# Side-chain replacements in a two-helix minibinder against a Suessiales globin

The target was a globin domain-containing protein from Suessiales, and the sequence used may represent a single domain of it.

Target sequence: MAEQPAITVDVHSPAVDVNAPLDARDTQLVQQTFAVVATLGADNVGIIVFKNIFQIAPEALGLFSFKDEADLYARGGKLEKHATKIVNTLAMAISLLGDLTALVPSLQELGLRHVGYKVLPEHYDVVGQAIIMAMGMALGDKFTDPVKNAYLKVWAIVKTTMVGDNYS

Starting minibinder, 69 residues: NEEEYKELQEEIRKIYAEYYKEYNQYEENKDEMSEEERKEKEKELFKKLKEMYKKLRKLFKKIFKLLDQ

Predicted structure:
Amino acid sequence: MAEQPAITVDVHSPAVDVNAPLDARDTQLVQQTFAVVATLGADNVGIIVFKNIFQIAPEALGLFSFKDEADLYARGGKLEKHATKIVNTLAMAISLLGDLTALVPSLQELGLRHVGYKVLPEHYDVVGQAIIMAMGMALGDKFTDPVKNAYLKVWAIVKTTMVGDNYS
Amino acid sequence: NEEEYKELQEEIRKIYAEYYKEYNQYEENKDEMSEEERKEKEKELFKKLKEMYKKLRKLFKKIFKLLDQ
């Protein structure tokens, strides 16, 4: 049975166990809604994510090489470059959700090679919250509980891959 | 280099924007469509979504290669 297209978001799903495996419906919801969000551009989405990070955890600024920049959000600056890399990493992970044979190995390789800053385990939850907030800001009423839960499952996969590589 | 990176980012944004344009047109018009017309359009959009991500995976690989330098 074909899944519903991206435009029809199921708003009537009961509470979903966010620890359940990512299924085909979750994949469709994330891929459909992320296409909408991505039209803003990875740089713009990334800046929103970092603004959310600092709203959640203002002390996190001290962890970044750009903490002393006179214009933190300058175009072409260090923050924008880091932010764009994070969003492109998420976008690539989302693009792989439809190719299960490549998903986990590709995320493991991405975690080692392409997220180019130290992130402590406790900070992954702040980054996850910031990403969820950004999706909600971009999607508005389309950010239903089923959509939110699907993004949480995707983030859990990304986080597990990134933390495992850091502690190996 | 920087020029190649900018070209890839613009290509990626254009690909997402093309899908979003069709998505938005459907959303604006769906109340004027029959149930059968909506199902057929939604099926078409789902196929285009899958094709879009197939293209994007190739471009993301190029982006990460440039960033790894």
């Amino acid at each position: 049975m074909a899944e519903q297209p991206a435009i029809t978001v199921d708003v009537h799903s009961p509470a979903v166990d966010v620890n359940a495996p990512l299924d085909a419906r979750d994949t469709q919801l994330v891929q459909q809604t992320f296409a909408v969000v991505a039209t803003l551009g990875a740089d713009n989405v990334g800046i929103i994510v970092f603004k959310n990070i600092f709203q959640i955890a203002p002390e996190a600024l001290g962890l970044f090489s750009f903490k002393d920049e006179a214009d933190l959000y300058a175009r072409g600056g260090k923050l924008e470059k880091h932010a764009t890399k994070i969003v492109n990493t998420l976008a690539m992970a989302i693009s792989l959700l439809g190719d299960l044979t490549a998903l986990v190995p590709s995320l493991q390789e991405l975690g080692l090679r392409h997220v180019g800053y130290k992130v402590l385990p406790e900070h992954y939850d702040v980054v996850g919250q910031a990403i969820i907030m950004a999706m909600g800001m971009a999607l508005g009423d389309k950010f239903t509980d089923p959509v939110k839960n699907a993004y949480l499952k995707v983030w859990a996969i990304v986080k597990t891959t990134m933390v495992g590589d850091n502690y190996s | 280099n920087e020029e190649e990176y900018k070209e890839l980012q613009e290509e990626i944004r254009k690909i997402y924007a093309e899908y979003y344009k069709e998505y938005n047109q459907y959303e604006e018009n769906k109340d004027e469509m029959s149930e059968e017309e909506r199902k057929e359009k939604e099926k078409e959009l789902f196929k285009k979504l899958k094709e879009m991500y197939k293209k994007l995976r190739k471009l993301f690989k190029k982006i990460f290669k440039l960033l790894d330098q």

The site lay mainly on two helical stretches of the target, Q28 to D43 and E80 to L96, with a further patch around L110. In the starting design, binder helix 1 laid Y16, Y19 and Y20 over the target surface from F34 to T39. Binder helix 2 ran from F46 and L49, beside target Q28, Q31 and Q32, through Y53 and R57 at target S95, to F60 and F64 around target M92.

All structures, and all judgments of stronger, weaker or unchanged binding, were computed rather than measured. Each step was compared with the parent, meaning the best design up to that point.

## The central hydrophobic contacts and their flanks

The first step, Y16F/E35K, was predicted to bind better than the starting design. Binder F16 covered target F34, A35 and A38 as the tyrosine had, while binder position 35 made no steady contact with either charge. Elsewhere, binder R13 gained a contact with target G41, and binder L67 with target K85. A ring without a hydroxyl plausibly suited the nonpolar patch, but the effects of the two replacements could not be separated. Both were carried forward.

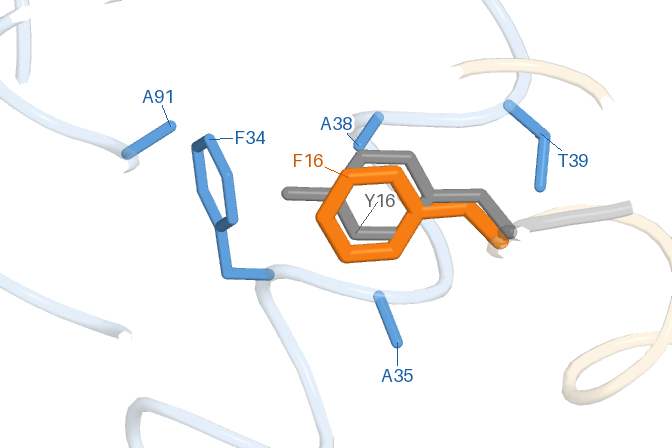
Y16F beside target F34, A35, A38, T39 and A91, with the old side chain in gray, the new one in orange and target residues in blue. In every panel, a dashed line is a polar contact in that particular model; the text goes by what most predictions agree on, which may be fewer bonds.

F60L, on helix 2, also improved predicted binding and entered the parent. The phenylalanine had rested on target A91, M92 and S95; leucine kept the first two and exchanged S95 for N88. Binder F16 now reached target T39, and binder L56 met target A91, which suggested that the smaller side chain let its neighbors settle closer.

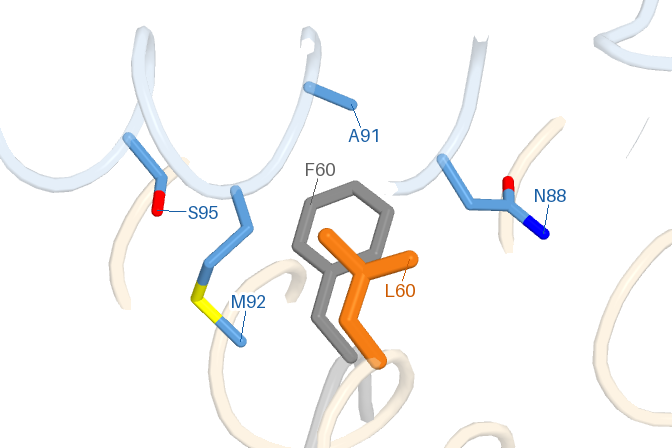
F60L with target N88, A91, M92 and S95.

With L49A, the design was predicted to bind far worse. Binder L49 had lain against target Q31 and Q32, and the alanine variant could not be placed reliably on the target. A lone methyl group was probably too short to cover the methylene groups of these glutamines.

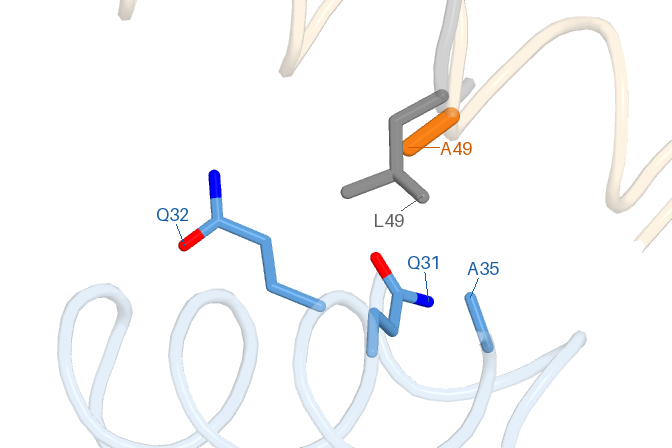
L49A near target Q31, Q32 and A35.

Y20F, on helix 1, weakened predicted binding. The tyrosine had spanned target V36 and T39, whereas phenylalanine touched only V36, and the contacts recently gained by binder F16 and L56 disappeared. The hydroxyl may have supplied useful reach toward the threonine, although no hydrogen bond was seen.

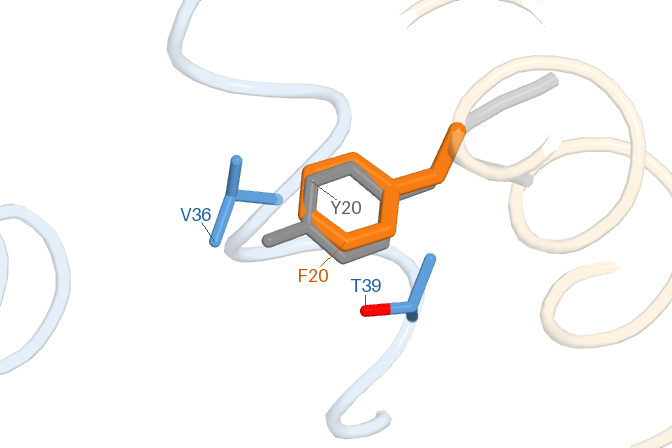
Y20F with target V36 and T39.

The next step, L49I, was predicted to bind about as well as the parent, which kept its leucine. Isoleucine made the same contacts with target Q31 and Q32. Taken with the alanine result, this implied that nonpolar bulk mattered more here than the position of the branch.

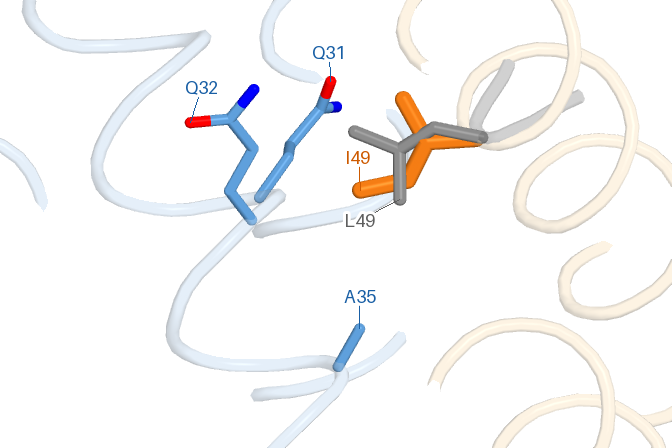
L49I near target Q31, Q32 and A35.

## The terminal end of the helix pair

Reversing a charge near the binder's N terminus with E2R gave worse predicted binding. The glutamate had formed a salt bridge with target K81, while arginine found no lasting partner and was presumably repelled by that lysine. Binder F16 also lost touch with target F34 and T39.

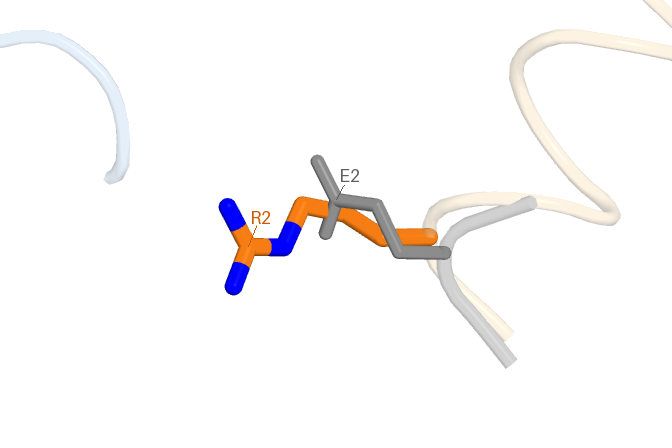
E2R, with the old binder laid onto the new pose and no target residue close enough to be drawn.

F64I, toward the C terminus, was predicted to bind far better and became part of the parent. The ring had contacted target N88, M92, L110 and H114; isoleucine retained N88 and L110 and traded the others for K85 and T89. On helix 1, binder Y5 gained hydrogen bonds to target E80 and T84 and came to lie against K81, although binder F16 and L56 gave up target T39 and A91, respectively. The compact side chain seemed to let this end of both helices approach the target's E80–T89 stretch.

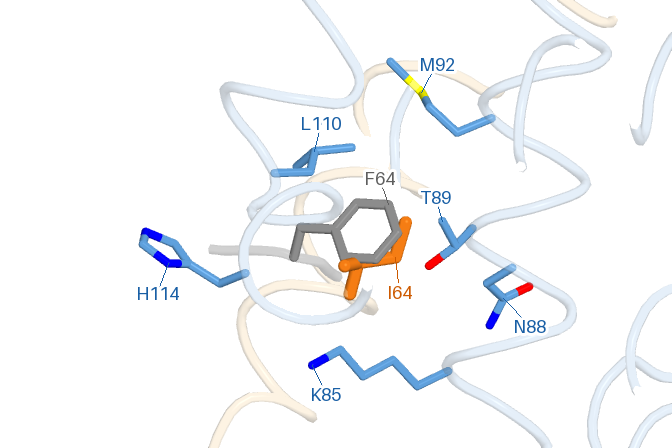
F64I among target K85, N88, T89, M92, L110 and H114.

## Along helix 2

The pair R57H/L67E made predicted binding far worse. Binder R57 had touched target M92, S95 and L96 and hydrogen-bonded to both the backbone and side chain of S95; histidine kept only M92 and L96. Binder L67 had covered target K81, T84 and K85, whereas glutamate kept K85, hydrogen-bonded to N88 and formed a salt bridge with R113. Binder D68 also paired with target R113, and binder I64 reached target M92, but binder Y5 lost its new interactions. The added salt bridges apparently did not offset the losses.

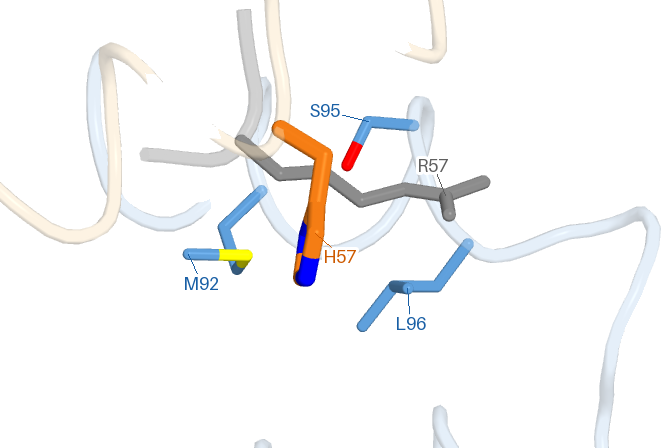
R57H with target M92, S95 and L96.

M52Q/D68E was likewise predicted to bind far worse. Binder M52 had only grazed target A35, binder D68 had formed a salt bridge with target K85, and neither new residue held a steady contact. Binder R13 gained a salt bridge with target D43, but binder E2 parted from target K81, and binder Y5 from target E80 and K81. Either the added polarity at position 52 or the longer acid at 68 could have been responsible.

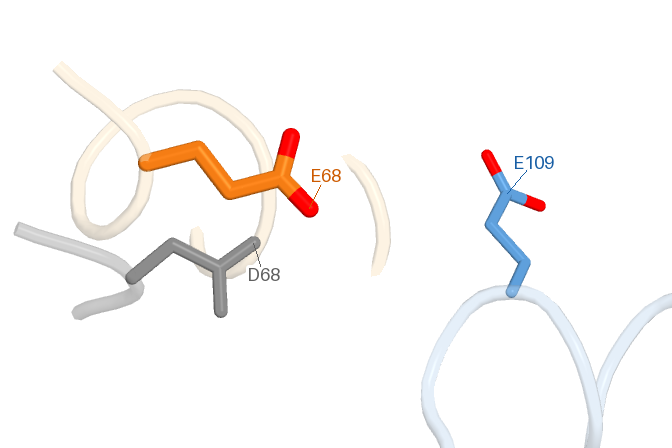
D68E near target E109, with the old binder laid onto the new pose.

On its own, L67E lowered predicted binding. Glutamate again kept target K85 and hydrogen-bonded to N88 while leaving K81 and T84. The salt bridge of binder E2 was lost, as were the contacts of binder Y5 with target E80 and K81. Although two lysines might seem to invite an acid, their aliphatic stems appeared better served by leucine.

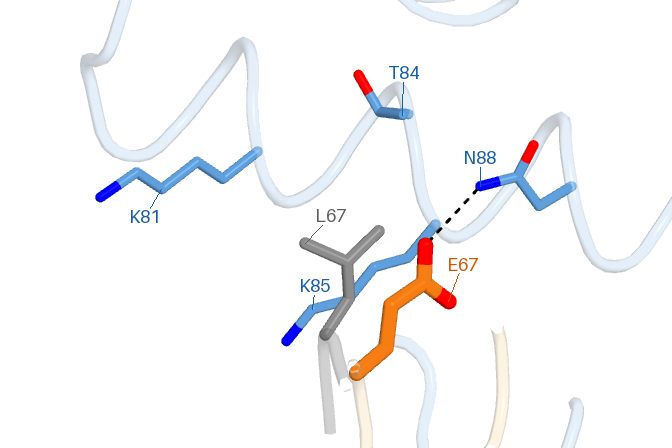
L67E with target K81, T84, K85 and N88.

The combination F46L/L67E was also predicted to bind worse than the parent. Binder L46 met target Q28 just as the phenylalanine had, and binder E67 repeated its previous contacts, with the same losses at binder E2 and Y5. F46L thus brought no evident rescue or further harm.

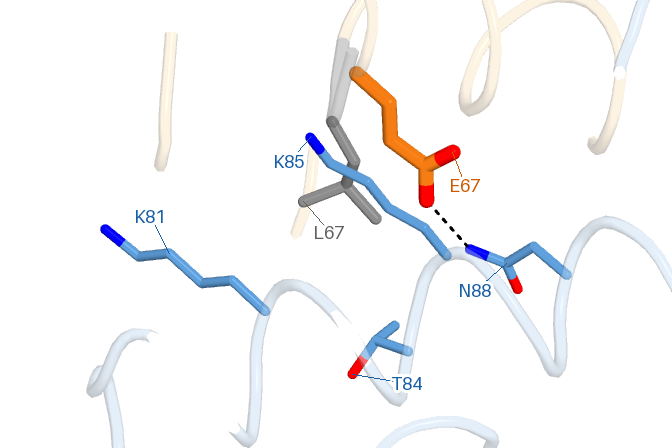
L67E in the F46L/L67E variant, beside target K81, T84, K85 and N88.

## The face of helix 1 and the contacts around target S95

Y20L led to worse predicted binding. Leucine touched target A35 and V36 in place of V36 and T39. Farther away, binder Y5 lost target E80 and K81, and binder Q9 lost its hydrogen bond to target D43. Both replacements at position 20 had given up T39, supporting the inference that tyrosine's reach mattered.

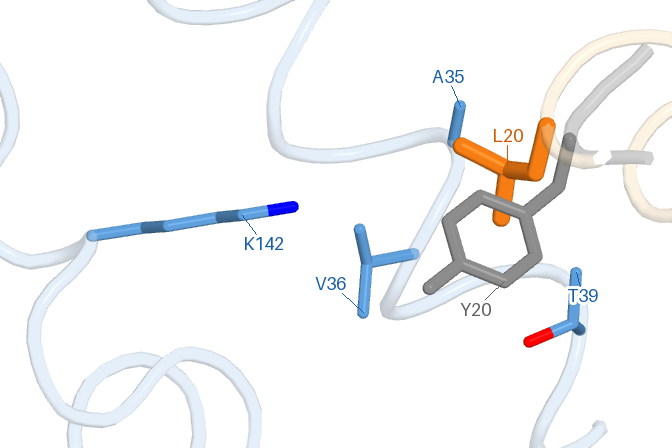
Y20L with target A35, V36, T39 and K142.

For Y23R/Y53F, the prediction was far worse binding. In the parent, binder Y23 rested on target Q32, while binder Y53 lay against target Q31, I94 and S95 and hydrogen-bonded to the Q31 backbone. No dependable model of the variant complex emerged. Phenylalanine lacks the hydroxyl for that bond, a plausible cause, but the arginine may also have contributed.

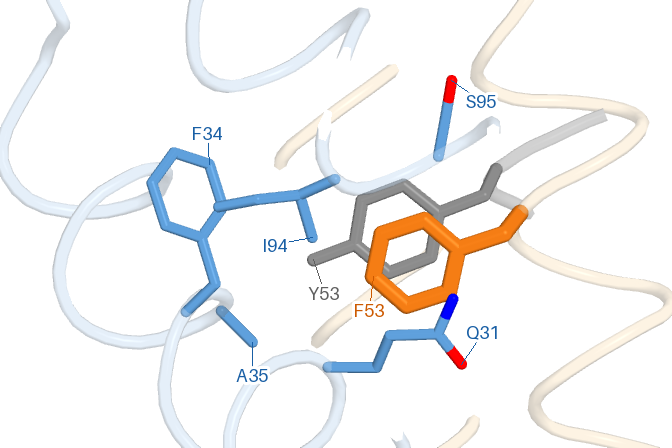
Y53F among target Q31, F34, A35, I94 and S95.

R57H alone was predicted to bind far worse, and the binder's position on the target became uncertain. This replacement was therefore enough for a large loss without L67E. Histidine, shorter and mostly uncharged, probably could not reproduce arginine's hydrogen bonds to target S95, in agreement with their absence in the earlier pair.

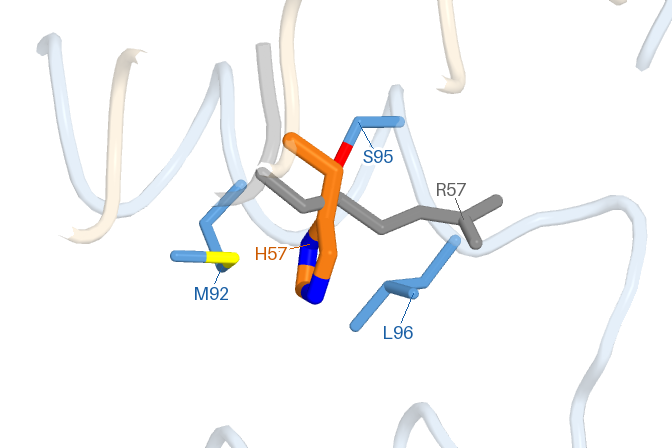
The single replacement R57H beside target M92, S95 and L96.

R13S/Y53Q sharply reduced predicted binding and yielded no trustworthy arrangement of the complex. Binder R13 had lain along target T39 and G41 and hydrogen-bonded to the T39 backbone, which serine was unlikely to reach. Glutamine at binder position 53 removed the ring that bridged the two helical stretches of the site. Both variants lacking Y53 fared poorly, but each carried a second replacement, so its own contribution remained unresolved.

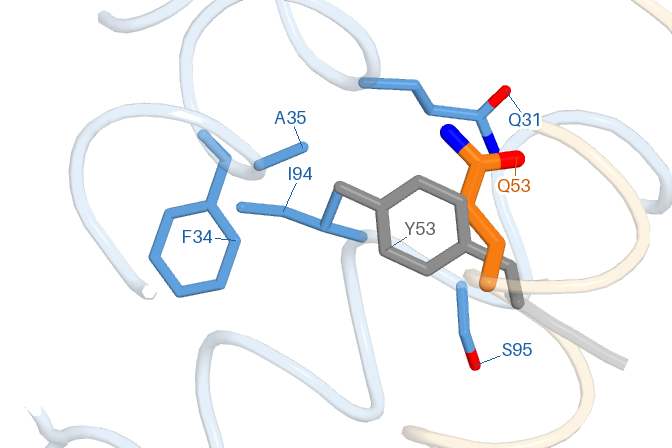
Y53Q with target Q31, F34, A35, I94 and S95, the variant laid onto the earlier design's pose.

I12K was predicted to bind far worse. The isoleucine had made no steady target contact; lysine gained a hydrogen bond to target N88, but binder Y5 lost its bonds to target E80 and T84 and its contact with K81. A long, charged side chain here may have disturbed the packing of the binder's helices or their seating on the target.

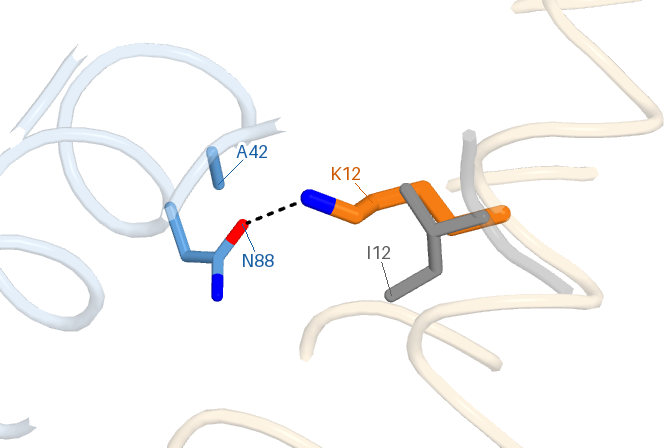
I12K near target A42 and N88.

Y19L also gave far worse predicted binding. The tyrosine had touched target Q32 and A35 and hydrogen-bonded to Q32, whereas leucine retained only A35, and binder Y5 again lost its interactions with target E80, K81 and T84. The position seemed to need both the length of the ring and its polar tip.

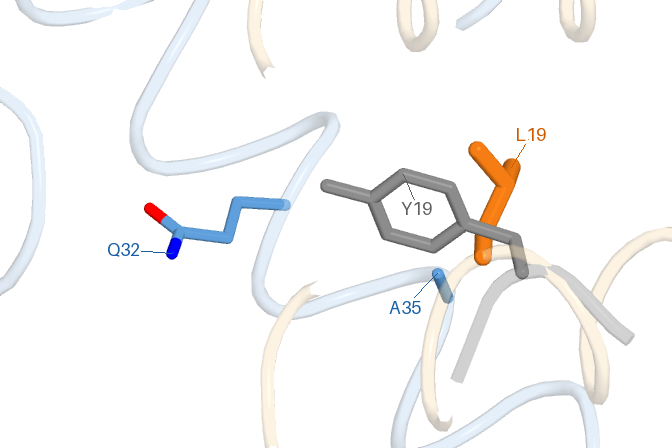
Y19L with target Q32 and A35.

## The interface as a whole

The best design was the parent established at the seventh step. It carried Y16F/E35K/F60L/F64I and was predicted to bind far better than the start, with a confidently modelled interface.

Final sequence: NEEEYKELQEEIRKIFAEYYKEYNQYEENKDEMSKEERKEKEKELFKKLKEMYKKLRKLLKKIIKLLDQ

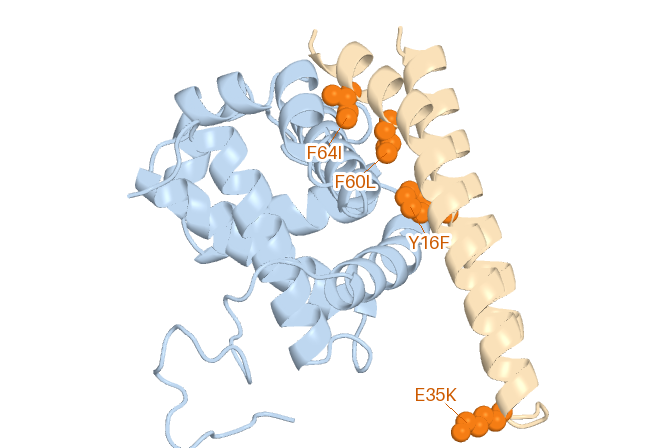
The final complex, with the target in pale blue, the binder in pale orange and the side chains that differ from the start as orange spheres.

The predictions favored aliphatic side chains over phenylalanine at binder positions 60 and 64, facing the target's K85–M92 surface, with the largest gain from isoleucine at 64. They also favored leucine or isoleucine over alanine at binder position 49, and leucine over glutamate at 67. Phenylalanine was compatible with position 16, although it was tested only together with E35K.

Around these nonpolar contacts, the predictions preferred specific polar partners: binder R57 for target S95, binder Y19 for target Q32, binder Y20 for target T39, and binder E2 for target K81. The case for retaining binder Y53, R13, Y23, M52 and D68 rested on paired replacements only. The changes to avoid were shortening the arginine at 57 or the tyrosines at 19 and 20, and placing positive charge at binder positions 2 or 12. Many variants with weaker predicted binding also loosened the hold of binder Y5 on target E80, K81 or T84, so the predictions favored keeping both helices seated over adding an isolated hydrogen bond or salt bridge.